The target is Hcp, the needle protein of a Bacteroidales type VI secretion system.

Target sequence: MQTHLYLHKENTDLPHDEYRGKYPLKHFDYGLSRNVGRKGEITSGVCGGEIRIVIDGFADATLLGWLFDTFRKEDGAIVTLDEHETTFAKLQFSGASVRSYRMNYDSRVKKGVVTIIVIEAKEIVTDNDLFFKNK

Starting binder, a nanobody: QVQLQESGGGLVQAGGSLRLSCTYSGQIPGIFRLGWFRQAPGKERETVATIRRYSGSTQYADAVKGRFTISRDNAKDTVYLEMNSLKPEDTAVYYCASVSAFDLPPEFTNWGQGTQVTVSS

Predicted starting complex, target first:
């Protein structure tokens, strides 16, 4: 299975979205949680919106532009394809800002460069199973 | 199911203005882009303007740049099209549409019934 990050295009190419960036991933994760008090009681609504994304390789100008523009929000998807290039899983995110960026290099490993970003999204939708809206 | 309802169409003299409204309801979570489209008799439906729900980023067809403004009010679940300096060639049925993250692929798949705009010379 192969997983890619796709960023939606900003242009005038209507009526449907196209992707302007495609990045192979080594890993991604996201989670939802609630705050609890000292006795285990729930003290918040659902918290989340962070997606940690480990890109196989170097960042390009598009990713760096997203990071360096304080107000830039992006819509996009993380898509996993099976061996037949059929969609196995899809996570859609919208209204996302980059919260952190890190490059990791290890010369002891073949293709030992990864780019790690953490994004915070306003909404996350997975294959009709999960919906999260950040306040 | 997202329902979209357009309003504000009508007959207007060339050089005049109209404001279209589109209220969306139903399954609003997941909507990340909205747009206005138009179709004149005998022509293919064409994009007029789109807006991204969270960033507010907009795109316009060349034919309407500088004359039309798309905006949204997320608190009222409404998208607007301000149309100024109207021309007879703007005569069409105008449609509101939305893109939802629940659709695969994420295309404009939810459409309103349309509102007629007629610009007389």
């Amino acid at each position: 299975m192969q997983t890619h990050l796709y960023l939606h295009k900003e242009n005038t190419d209507l009526p449907h979205d196209e992707y302007r960036g495609k990045y192979p991933l080594k890993h991604f994760d996201y989670g939802l949680s609630r705050n609890v008090g000292r006795k285990g009681e729930i003290t918040s609504g659902v918290c989340g919106g962070e997606i940690r994304i480990v890109i196989d390789g170097f960042a390009d100008a598009t990713l760096l532009g997203w990071l360096f523009d304080t107000f830039r929000k992006e819509d996009g998807a993380i898509v996993t394809l099976d061996e037949h290039e059929t969609t196995f899983a899809k996570l859609q995110f919208s209204g996302a800002s980059v919260r952190s960026y890190r490059m990791n290099y290890d010369s002891r490993v073949k293709k030992g460069v990864v780019t790690i970003i953490v994004i915070e999204a306003k909404e996350i939708v997975t294959d009709n199973d999960l919906f999260f809206k950040n306040k | 199911q997202v329902q979209l309802q357009e309003s504000g169409g009508g007959l207007v003299q060339a050089g005049g203005s109209l404001r279209l409204s589109c209220t969306y309801s139903g399954q609003i979570p997941g909507i990340f882009r909205l747009g206005w489209f138009r179709q004149a008799p005998g022509k293919e439906r064409e994009t007029v303007a789109t807006i991204r729900r969270y960033s507010g980023s907009t795109q316009y067809a060349d034919a309407v740049k500088g004359r039309f403004t798309i905006s949204r009010d997320n608190a009222k679940d409404t998208v607007y099209l301000e149309m100024n300096s109207l021309k007879p060639e703007d005569t069409a049925v105008y449609y509101c549409a939305s893109v939802s993250a629940f659709d695969l692929p994420p295309e404009f798949t939810n459409w309103g019934q349309g509102t007629q705009v007629t610009v007389s010379s």

The target's site spans strands carrying His8, Lys90, Gln92, Glu123 and Val125, and loops carrying the acidic Glu10, Asp17 and Asp75. Numbering is sequential along each chain rather than by an antibody scheme. Every structure, gain and loss here is a computational estimate, not a measurement. Each variant makes swaps in the template, the best binder so far.

Problem: Could you help me understand how F102L with P106L affects recognition of the target?

Solution: Predicted recognition suffers greatly. In the template's CDR3, Phe102 rests on target Val125 and Pro106 on target His8. The variant has no reliable pose, so its contacts cannot explain the loss.

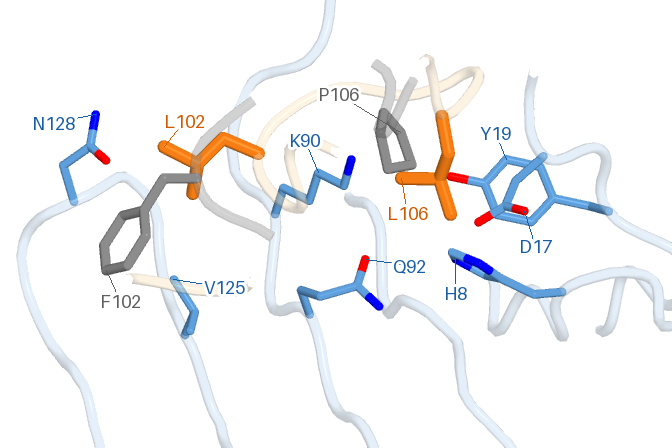
F102L and P106L overlaid on the template's pose near target His8 and Val125, with old side chains gray, new ones orange and target residues blue. In every panel, a dashed line is a polar contact in that particular model; the text counts only contacts that most of the models share.

Problem: Is the F32H, F102G, F108L variant predicted to improve on the template?

Solution: No, it is a large step backward. The three replaced phenylalanines touch target His8 and Asp75, Val125, and Pro15, respectively. Shedding so much nonpolar surface may be why no convincing pose emerges.

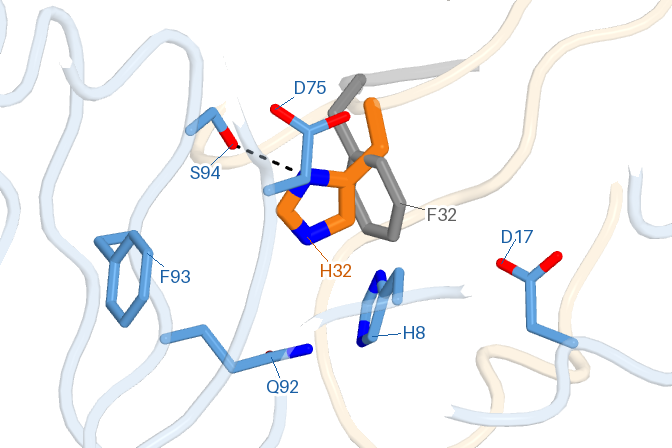
F32H beside target His8, Asp75 and Gln92.

Problem: Are G30Q, I31P and R53G expected to increase affinity?

Solution: No; a large decrease is expected. Target Glu123 takes a backbone hydrogen bond from template Gly30 and a salt bridge from Arg53, while hardly meeting Ile31. The variant's placement is uncertain, but glycine cannot form that bridge.

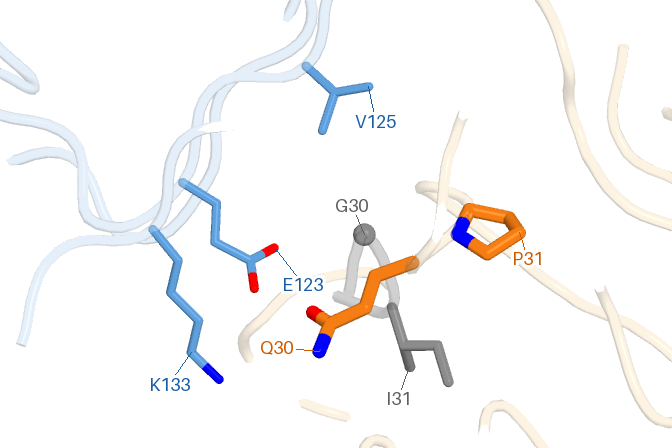
G30Q and I31P near target Glu123, Val125 and Lys133.

Problem: Do P29V, F32G and F108G impair binding?

Solution: Yes, predicted binding is severely impaired. Template Pro29 lies against target Phe131, and the two glycines remove rings that cover target His8, Asp75 and Pro15. Lost packing is a plausible cause, though there is no trustworthy pose to inspect.

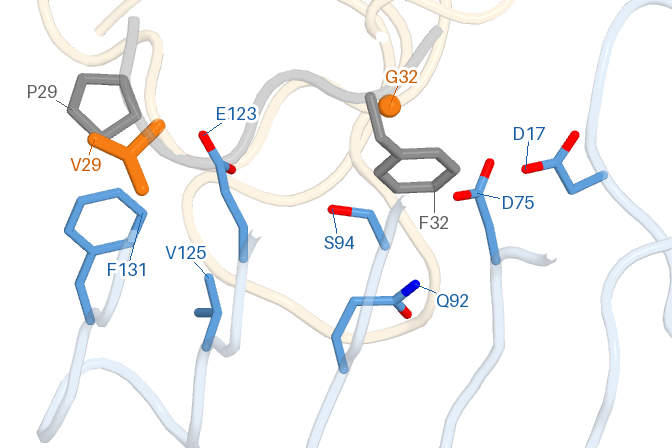
F32G and P29V overlaid on the template's pose near target Asp75 and Phe131.

Problem: How do P29M, A101P and F102G affect recognition?

Solution: Predicted recognition improves greatly, and this variant becomes the template. Binder Met29 keeps proline's contact with target Phe131 and also reaches Glu123 and Lys133. Binder Pro101, like alanine, meets target Gln92 and Val125. Binder Gly102 trades packing on target Val125 for backbone hydrogen bonds to Lys90 and Gln92. Methionine's reach and a closer CDR3 backbone may both help.

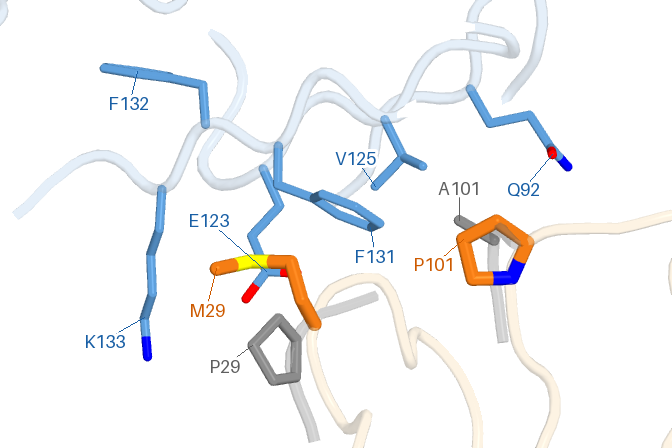
P29M and A101P among target Gln92, Val125, Phe131 and Lys133.

Problem: Would you tell me whether F32L with P106L is a predicted improvement?

Solution: No, it falls far behind. Binder Leu32 only grazes target His8 and Asp75, where phenylalanine packs. Binder Leu106 gains a backbone hydrogen bond with target Asp17 but loses proline's contacts with His8, Asp17 and Tyr19. Leucine is nonpolar too, so shape probably matters here.

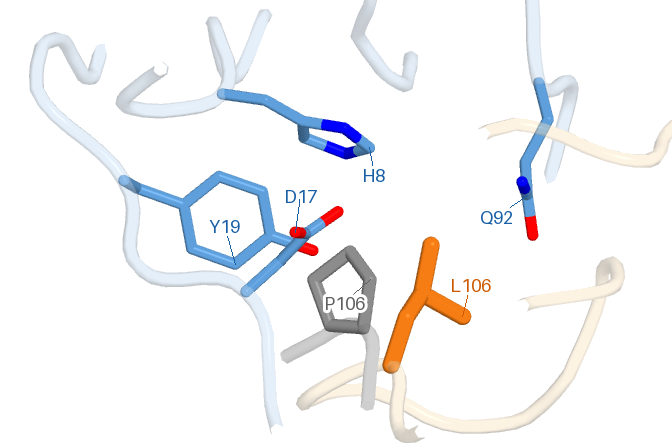
P106L near target His8, Asp17 and Tyr19.

Problem: Should we expect G102R and P106L to increase affinity?

Solution: No; a steep decrease is expected. Binder Arg102 loses glycine's backbone bonds and merely brushes target Lys90, perhaps because both are positive. Binder Leu106 retains only target His8 from proline's partners.

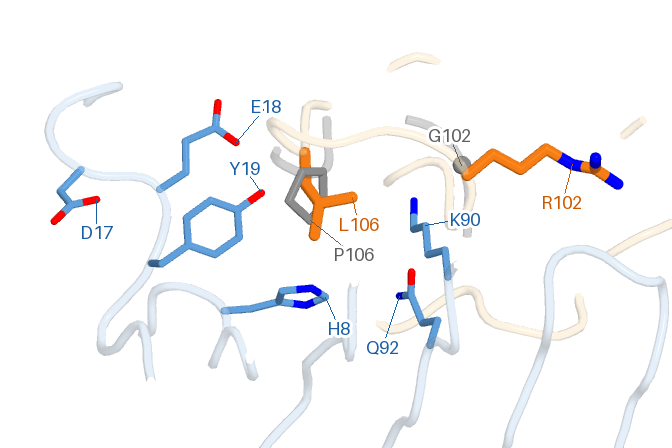
P106L and G102R with target His8, Lys90 and Gln92.

Problem: Do S55E and G102Q impair binding?

Solution: Yes, modelled binding is impaired. Binder Glu55 meets target Lys73 more fully than serine does, but binder Gln102 keeps the backbone bond to target Lys90 without the one to Gln92. Binder Arg33 and Arg52 also lose salt bridges to target Asp17, which their new bonds to the target backbone may not repay.

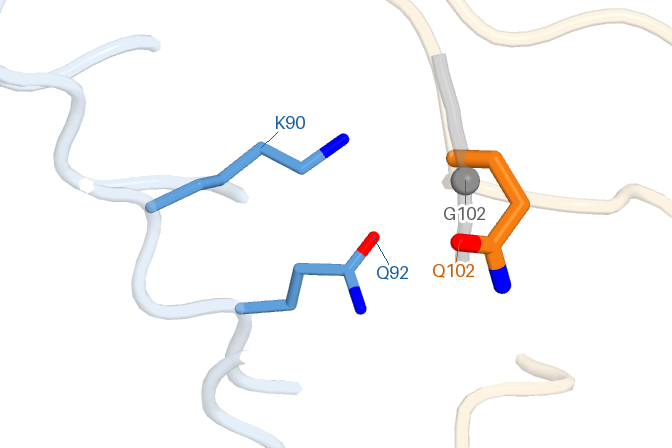
G102Q beside target Lys90 and Gln92.

Problem: What do G102L and E107R do to recognition?

Solution: Predicted recognition improves, making this the new template. Binder Leu102 keeps glycine's backbone bonds and adds packing against target Lys90, Val125, Thr126 and Asp127. Binder Arg107 scarcely reaches target His16, which glutamate rests on. Elsewhere, binder Gly30 and Ser57 gain hydrogen bonds to target Gln92 and Glu10, respectively, while binder Pro101 loses its packing. Leucine may supply the gain, but its earlier failure alongside P106L suggests that the surrounding loop matters.

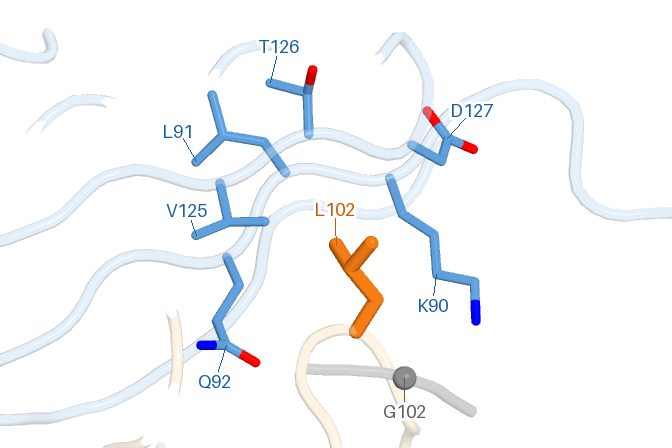
G102L among target Lys90, Gln92, Val125, Thr126 and Asp127.

Problem: Is the F32Y, Y54Q variant predicted to be an improvement?

Solution: No, it is a major step backward. Binder Tyr32 adds hydrogen bonds to target His8 and Asp17 but leaves Gln92. Binder Gln54 loses tyrosine's packing and hydrogen bond with target Glu123, and binder Leu102 loses its bond to target Gln92. The new polar contacts apparently cannot compensate.

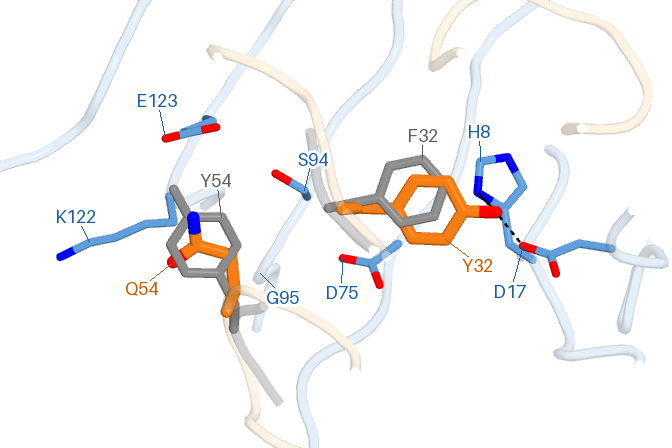
Y54Q and F32Y near target His8, Asp17, Lys122 and Glu123.

Problem: Are R52T, L104Y and P106Y expected to raise affinity?

Solution: No; a sharp drop is expected. Template Arg52 pairs with target Glu10 and Asp75, a role that short, neutral threonine cannot fill. Template Leu104 sits on target Tyr6 and Val79, and Pro106 on target His8. Tyrosines might crowd these spots, but the pose is too uncertain to tell.

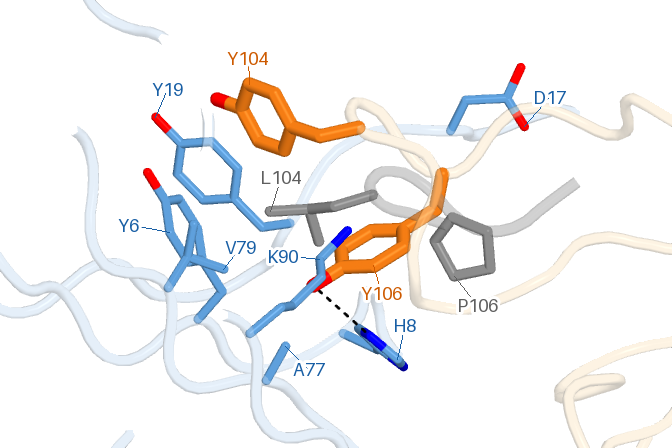
L104Y and P106Y near target Tyr6, His8 and Val79.

Problem: Do L102I and L104Y impair binding?

Solution: Yes, computed binding is badly impaired. Binder Tyr104 keeps leucine's target partners, Tyr6 and Val79, but binder Ile102 loses the backbone bonds and packing, just skimming target Lys90. Isoleucine branches closer to the backbone than leucine, which may hinder a close approach.

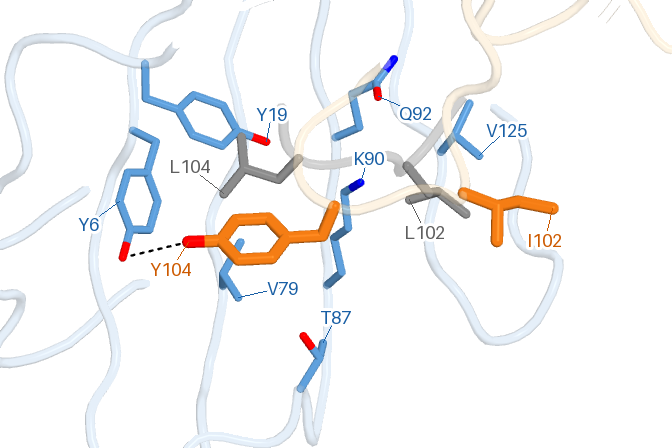
L102I and L104Y with target Tyr6, Val79, Lys90 and Gln92.

Problem: Can you explain the effect of G30N, S55W and P105R on recognition?

Solution: Predicted recognition suffers heavily, and no dependable pose remains. In the template, Gly30 bonds through its backbone to target Gln92 and Glu123, Ser55 grazes target Lys73, and Pro105 meets target His16. All three replacements are larger, so crowding is possible.

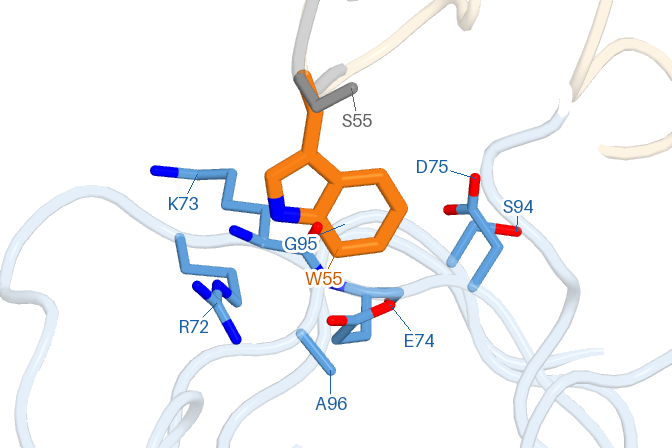
S55W overlaid on the template's pose near target Lys73 and Asp75.

Problem: Is the F32L, R53Y, L102K variant predicted to surpass the template?

Solution: No, it is far worse and cannot be placed with confidence. It removes the binder's ring at target His8 and its charge at target Glu123. It also replaces the leucine against target Lys90 with a potentially repellent lysine.

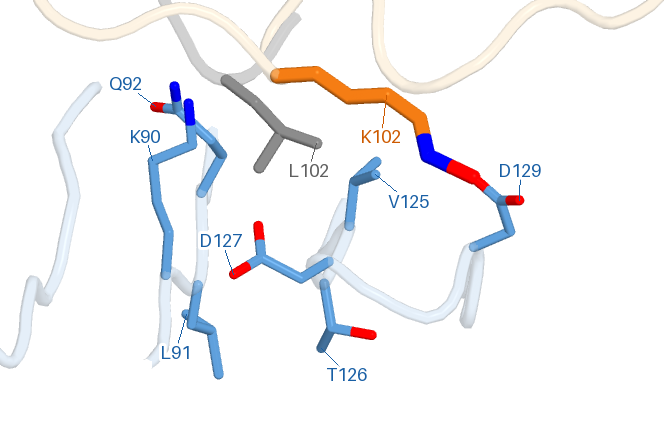
L102K near target Lys90, Val125 and Asp127.

Problem: Is G30L with Y54W expected to increase affinity?

Solution: No; a large decrease is expected. Template Gly30 and Tyr54 both hydrogen-bond to target Glu123. Added bulk could disturb this arrangement, though no credible pose shows how.

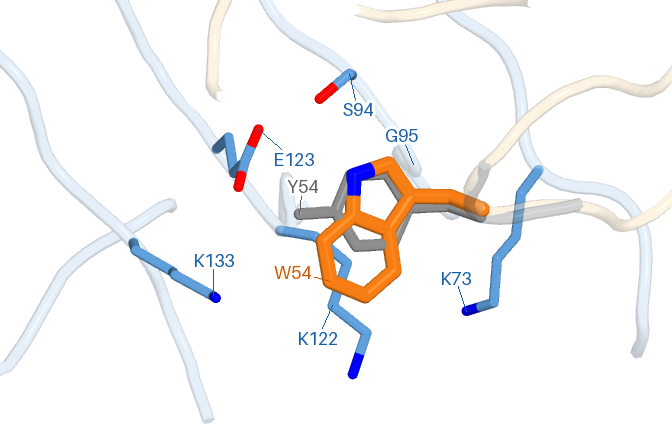
Y54W beside target Ser94, Gly95, Lys122 and Glu123.

Problem: Do L102M and P106D impair binding?

Solution: Yes, predicted binding is greatly impaired. Binder Met102 retains leucine's packing partners but not its backbone bonds. Binder Asp106 stays on target His8, adding hydrogen bonds to His8 and Tyr19 and a salt bridge to Lys90. These gains may be outweighed by losing the backbone bonds and proline's rigidity.

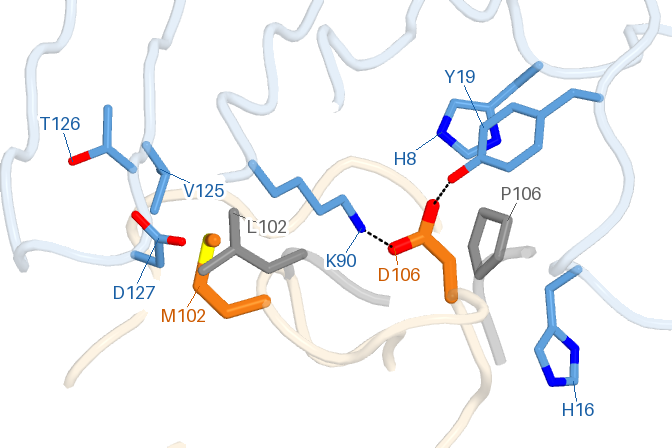
L102M and P106D with target His8, Tyr19, Lys90 and Val125.

The best design overall carries P29M, A101P, F102L and E107R relative to the start. It is predicted to bind far better, with moderate confidence in its interface.

Final sequence: QVQLQESGGGLVQAGGSLRLSCTYSGQIMGIFRLGWFRQAPGKERETVATIRRYSGSTQYADAVKGRFTISRDNAKDTVYLEMNSLKPEDTAVYYCASVSPLDLPPRFTNWGQGTQVTVSS

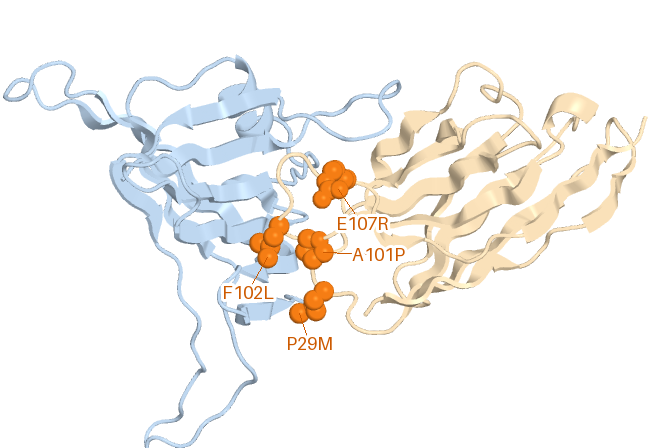
The whole final complex, with the target pale blue, the binder pale orange and side chains that differ from the start as orange spheres.

No swap is tested alone, so preferences at single positions are inferences. The predictions favor a binder whose backbone bonds to the target's strands, from Gly30 to target Gln92 and Glu123 and from Leu102 to target Lys90 and Gln92. They also favor well-shaped nonpolar side chains: Met29 on target Phe131, Leu102 on target Val125, Leu104 on target Tyr6 and Val79, and Phe32 and Pro106 around target His8. In CDR2, they favor positive Arg52 facing target Glu10 and Asp75, with Arg53 and aromatic Tyr54 holding target Glu123.

The predictions disfavor replacing binder Phe32, Tyr54 or Pro106, enlarging Gly30, removing either of those arginines, or giving position 102 a positive charge or a branch near the backbone. Extra polar contacts appear to be a poor trade when they cost the backbone bonds at that position.